Designing a minibinder against a bacterial Ig-like domain-containing protein

A tryptophan on a loop is the most distinctive residue of this site on the target, a bacterial Ig-like domain-containing protein. Nearby strands and a short helix offer more aromatic rings and a few charges to a helical, 76-residue minibinder. All structures here are modeled, so every effect on binding is a prediction rather than a measurement.

Target sequence: MSAFENFTIIFDQWSYLGNSSAIIRTTADSFTAVYKGYFIVPPNPSYIAAAINFRASDTSGDARVRLSIDGQSQTSSEGGQTTNTYIWHKTDGLDISSFGVGSIYNFDIEAREDNGPYYCDVRHILVYNVNSTGY

Starting binder: MDKEKARKEIKSIIESGVASPENYARNNGPERAAQFSPSEQIARQAVSQVVINDLPYDEKDIVELFDLADEVLDEQ

Folding the sequences together gives this model.
Amino acid sequence: MSAFENFTIIFDQWSYLGNSSAIIRTTADSFTAVYKGYFIVPPNPSYIAAAINFRASDTSGDARVRLSIDGQSQTSSEGGQTTNTYIWHKTDGLDISSFGVGSIYNFDIEAREDNGPYYCDVRHILVYNVNSTGY
Amino acid sequence: MDKEKARKEIKSIIESGVASPENYARNNGPERAAQFSPSEQIARQAVSQVVINDLPYDEKDIVELFDLADEVLDEQ
């Protein structure tokens, strides 16, 4: 049994030197979608989670990221940090077990920066279906 | 990063067929998938699986993971 049997990759965005997308940036002081995507509900729907690689521009800032599905999110799934070093945040899973298999839902990666002229940078985004709320 | 462990995980993912052009197109949409070669589609899926399982990885590690995936694919 391999570890990858516990989840299915739904979406990947790699900002990768040499052949990658640009860094996504926001200065908004409320959660704003920095990436908009969609997914097709898989045959055994469970939870949707995201791994988000992000940083603050300054230690006086307060960068935050989260996942939402059609505007639905959880405060406990937010990741926050004040350093200019990129870190990974894994969201808690959003329960999609009651979603209709084969239906299309939108997901947003949302970000904010609370403190004046500073910003939040997002560079990598992975979205995946898992069997539990945490990862 | 433990390169031997990462290489084995990448090879296992690629050999299982879980990382496939068909799955990539279904999950990312056909227009986005068409921007990448089949090899790159497979590599992106395999590296994503490893990163989610073994966080945290920094940018240098991510570059090395993609190099390992390319090596495994060249052996196929």

The binder's helix 4 lies across target Phe7, Ile9, Trp14 and Leu126, with the other helices touching the surrounding surface. Each variant is made from the running best, initially the starting binder.

S12R changes a helix 1 serine that only grazes target Phe4. With it in place, the binder is predicted to bind about as well as before. The arginine lies against Phe4 and hydrogen-bonds to target Ser2, perhaps too near the solvent to matter.

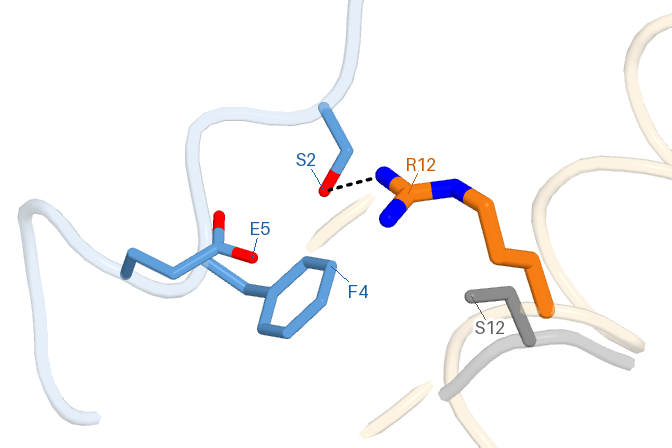
S12R, with the old side chain gray, the new one orange, and target Ser2, Phe4 and Glu5 blue. Dashes in these pictures mark polar contacts in a single prediction; the text goes by what most predictions agree on, which may be fewer bonds.

R44E reverses the charge of a helix 4 arginine that forms a salt bridge with target Asp12 and touches Trp14. In the model, this variant looks like a worse binder than the running best. The glutamate contacts target Asp12, Trp14 and Leu17, while binder Tyr24 loses its hold on Asp12. Repulsion between the carboxylates probably outweighs a new hydrogen bond from binder Ser48 to Asp12.

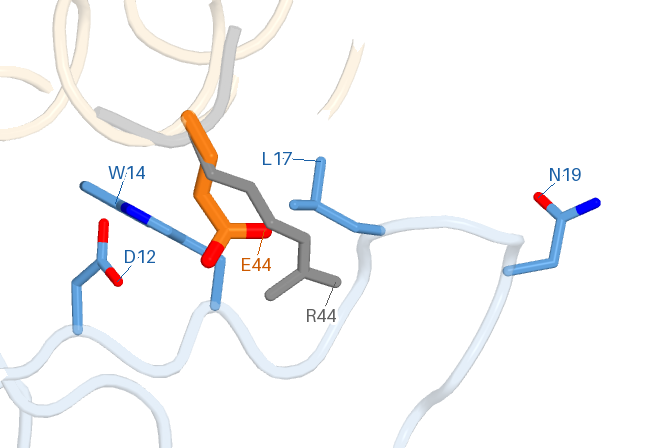
R44E beside target Asp12, Trp14 and Leu17.

S12Q returns to the serine at the edge of target Phe4. In this binder, it makes no appreciable difference to predicted binding. Glutamine rests on Phe4, as arginine does, suggesting that extra contact from this position earns little.

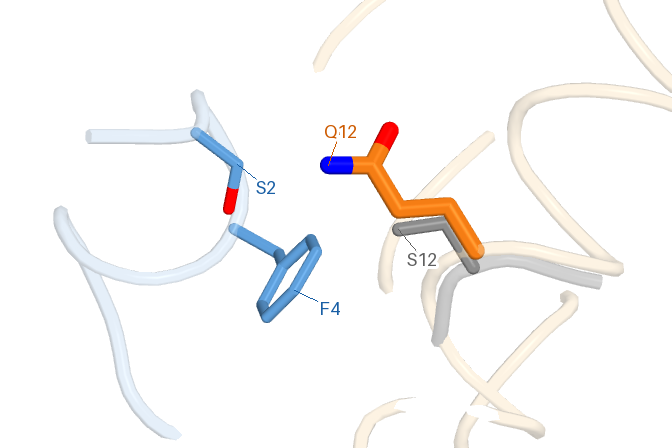
S12Q near target Ser2 and Phe4.

V47T+S48R alters helix 4, where Val47 touches target Trp14, and Ser48 hydrogen-bonds to that tryptophan while fitting against target Ile9 and Leu126. With both in place, predicted binding is far worse. No reliable bound arrangement emerges, so there are no new contacts to read. Arginine may be too large for the serine's space, but the polar threonine could also contribute.

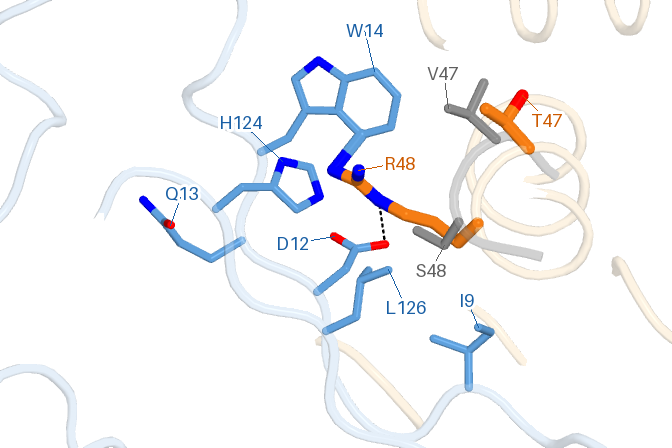
V47T+S48R with target Ile9, Asp12, Trp14 and Leu126.

V51W enlarges a helix 4 valine nestled among target Trp14, Trp88 and Leu126. The modeled variant looks like a weaker binder than the running best. Tryptophan reaches the same partners, but binder Arg44 and Val47 lose Trp14, and the backbone of binder Tyr57 loses its hydrogen bond to Trp88. The bulk probably pries neighboring contacts apart.

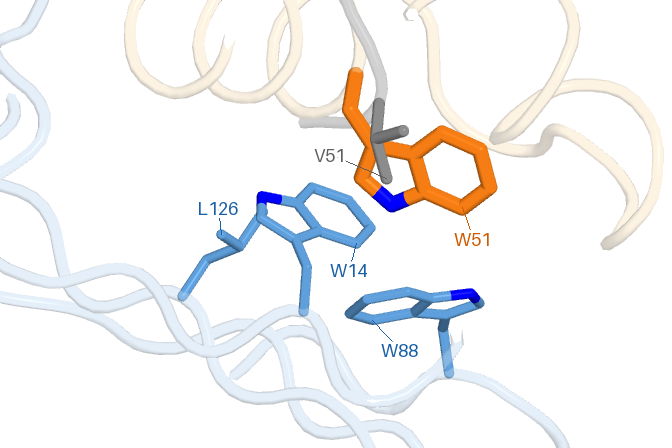
V51W among target Trp14, Trp88 and Leu126.

E59Q+I62W changes helix 5. Glu59 makes a salt bridge with target Arg123 and a hydrogen bond to His124, while Ile62 meets target Trp14 and Tyr16. The pair leaves predicted binding about the same. Gln59 still touches Arg123 but loses both polar interactions, and Trp62 adds contact with His124. A loss and a gain may cancel, or neither may matter much.

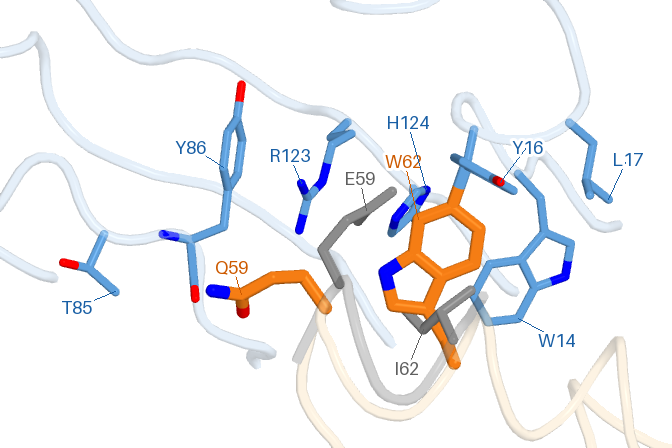
E59Q+I62W with target Trp14, Tyr16, Arg123 and His124.

R44Y+V47M replaces two helix 4 residues touching target Trp14, including the arginine paired with target Asp12. With these substitutions, the binder is expected to bind worse. Both new residues touch Trp14, and Tyr44 adds a backbone hydrogen bond with it, but the salt bridge disappears and binder Phe66 loses Trp14. Losing the positive charge would fit the R44E result, although the methionine's effect cannot be separated.

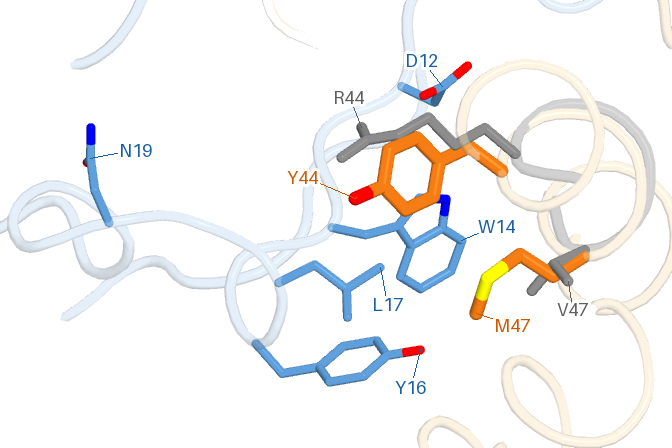
R44Y+V47M beside target Asp12, Trp14 and Leu17.

N53W replaces a helix 4 asparagine that contacts target Ala3 and Phe7 and hydrogen-bonds to Tyr135. In the model it looks neither better nor worse than the running best. The ring keeps Ala3 and Phe7 and exchanges the hydrogen bond for contact with target Phe4, apparently an even trade.

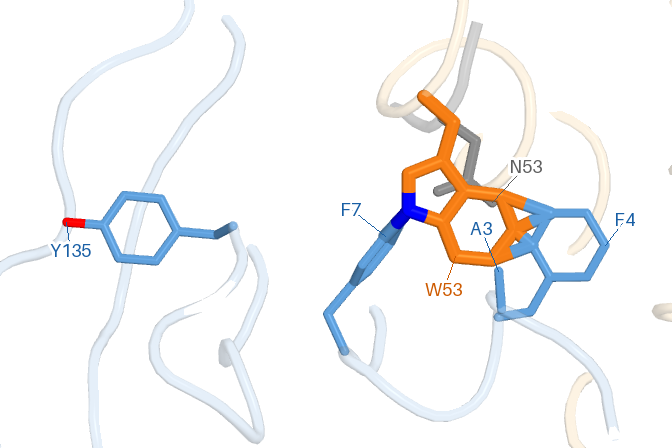
N53W near target Ala3, Phe4, Phe7 and Tyr135.

F66K puts a charge in helix 5, where phenylalanine leans on target Trp14 and Tyr16. Here the substitution reduces predicted binding. Lysine touches target Leu17 instead, and binder Arg44 gives up Trp14 for a hydrogen bond to the Leu17 backbone. The lost aromatic packing is the likely cost.

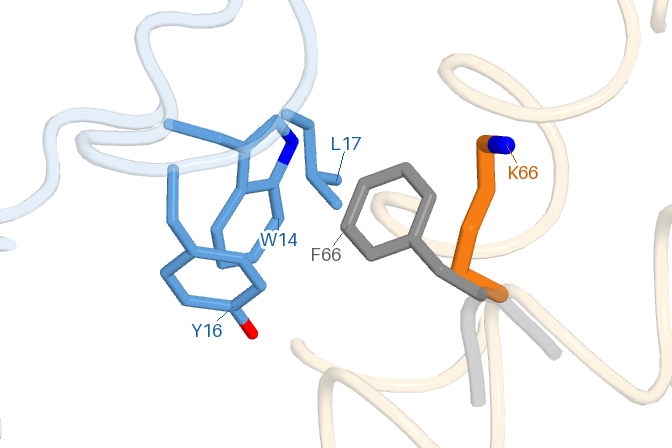
F66K with target Trp14, Tyr16 and Leu17.

R32P removes a helix 3 arginine that lies against target Phe11 and hydrogen-bonds to the Asp12 backbone. With proline there, the binder is predicted to bind worse. The new residue makes no lasting target contact. It probably lacks the reach, and it may also disturb the helix.

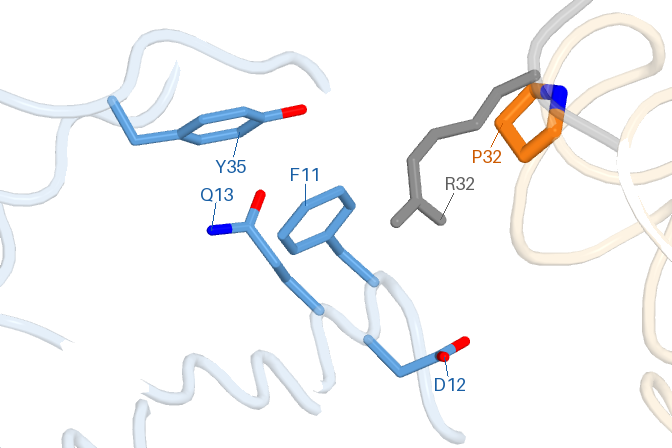
R32P near target Phe11, Asp12 and Gln13.

F66I swaps the ring that contacts target Trp14 and Tyr16 for a branched hydrophobic side chain. The modeled variant looks like a far worse binder than the running best. Isoleucine only brushes target Leu17, and binder Val47 also loses Trp14. Hydrophobicity alone seems insufficient here.

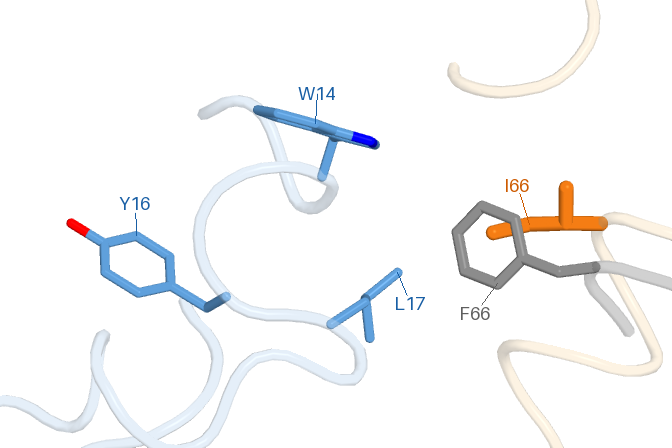
F66I beside target Trp14, Tyr16 and Leu17.

L55F+I62L changes a loop leucine resting on target Trp88 and Lys90, along with the helix 5 isoleucine against target Trp14 and Tyr16. Together they leave computed binding essentially unaltered. Phe55 has no stable target contact, while Leu62 keeps both partners and adds target His124. Binder Asp54 gains a salt bridge to Lys90, and binder Tyr57 changes how it hydrogen-bonds to Trp88, possibly compensating.

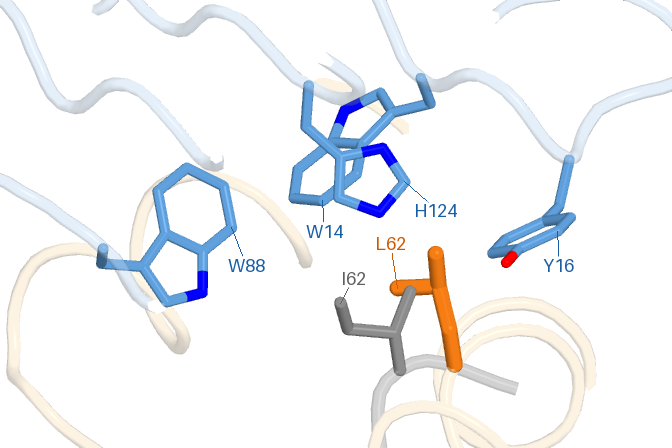
I62L among target Trp14, Tyr16, Trp88 and His124.

F66L tries leucine in place of the ring against target Trp14 and Tyr16. With it, the binder is expected to bind far worse. Leucine contacts only target Leu17. Lysine, isoleucine and leucine all lose the aromatic partners, suggesting that phenylalanine's shape and reach matter, though the contacts do not clearly explain why lysine costs less.

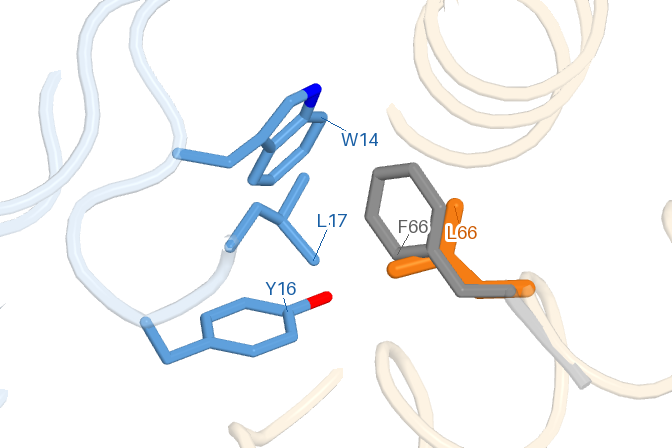
F66L near target Trp14, Tyr16 and Leu17.

Q49K+K60E replaces a helix 4 glutamine lying against target Phe4, Phe7 and Ile9, and a helix 5 lysine with no persistent target contact. In the model this looks like a better binder, and it becomes the running best. Lys49 stays against Phe7 and Ile9 and hydrogen-bonds to the backbones of Phe4 and Phe7, while Glu60 remains off the interface. Lysine's hydrocarbon stem and charged tip suit a nonpolar patch beside backbone carbonyls. That plausibly explains the gain, but neither substitution is tested alone.

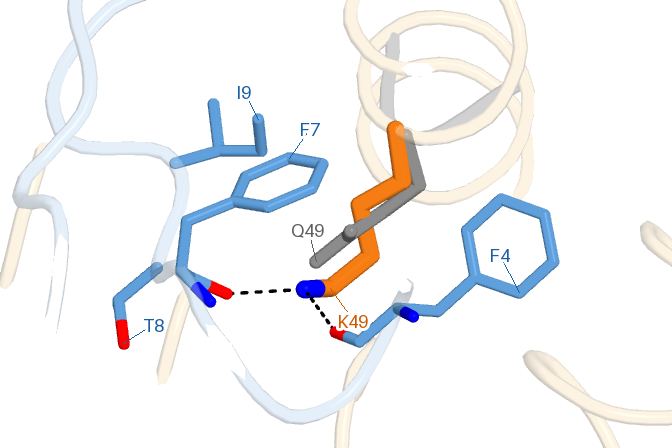
Q49K with target Phe4, Phe7, Thr8 and Ile9.

N27R, made on this new background, changes a helix 2 asparagine that hydrogen-bonds to the backbone of target Ile9 and touches Ile10. It does not appreciably alter predicted binding. Arginine gives up the hydrogen bond and lies along target Thr8 and Ile10, perhaps recovering as much as it loses.

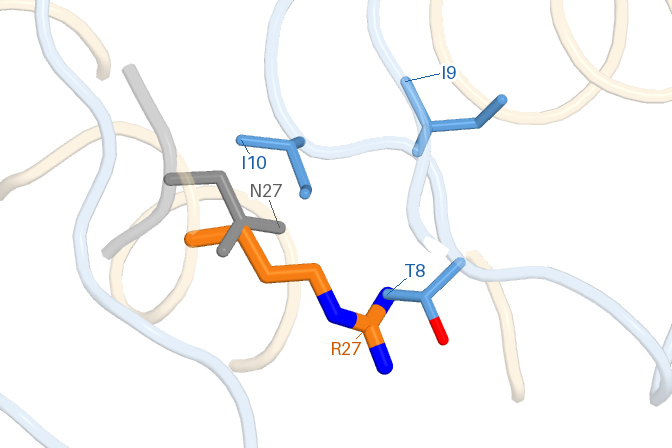
N27R along target Thr8, Ile9 and Ile10.

L55E puts an acid in place of the loop leucine against target Trp88 and Lys90. With it, expected binding stays about the same. Glutamate holds no target contact, despite the nearby lysine. Together with the L55F+I62L result, this suggests that the leucine's packing is dispensable.

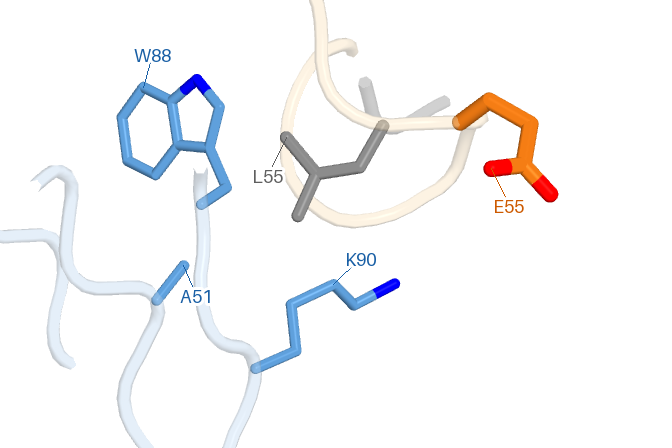
L55E near target Ala51, Trp88 and Lys90.

N28L replaces a helix 2 asparagine that only skims target Ile10, Phe11, Asp12 and Tyr38. The modeled variant looks like a better binder than the running best and is kept. Leucine settles along the target strand from Ile9 through Asp12, and binder Val18 gains contact with target Glu5. A nonpolar side chain probably fills this loosely packed spot better than an amide.

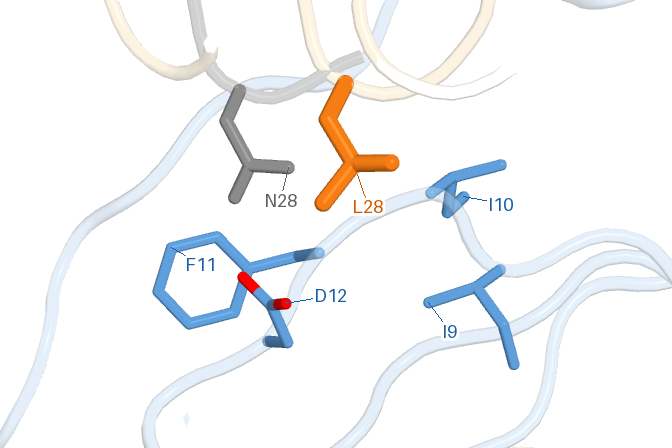
N28L beside target Ile9, Ile10, Phe11 and Asp12.

The overall best design carries N28L+Q49K+K60E. It is predicted to bind far better than the start, with a confidently modeled interface.

Final binder: MDKEKARKEIKSIIESGVASPENYARNLGPERAAQFSPSEQIARQAVSKVVINDLPYDEEDIVELFDLADEVLDEQ

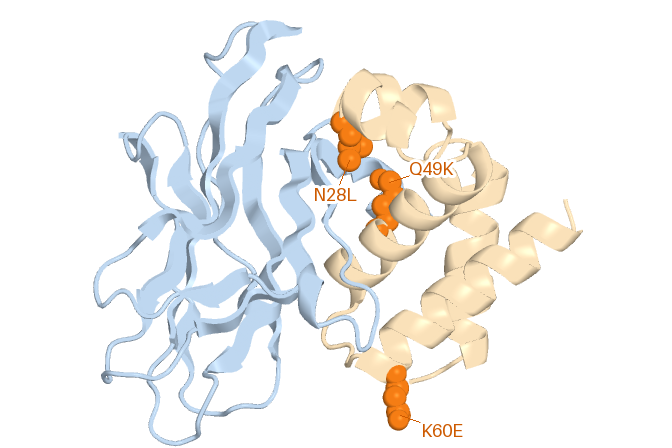
The final complex, with the target pale blue, the binder pale orange, and the side chains changed by N28L+Q49K+K60E as orange spheres.

The predictions favor a close fit around target Trp14, supplied by binder Val47, Ser48, Val51 and an aromatic Phe66. Around target Asp12, they favor a positive Arg44 and a long, hydrogen-bonding Arg32, with a hydrophobic Leu28 along the same strand. They also favor Lys49 reaching the target backbone at Phe4 and Phe7, at least when accompanied by Glu60. Binder positions 12, 27, 53 and 55 tolerate the substitutions tried, as do 59 and 62 in paired variants, without predicted benefit.

On the binder, the predictions argue against an acid at 44, proline at 32, tryptophan at 51, the V47T+S48R and R44Y+V47M pairs, and giving up the ring at 66, even for a branched hydrophobic side chain.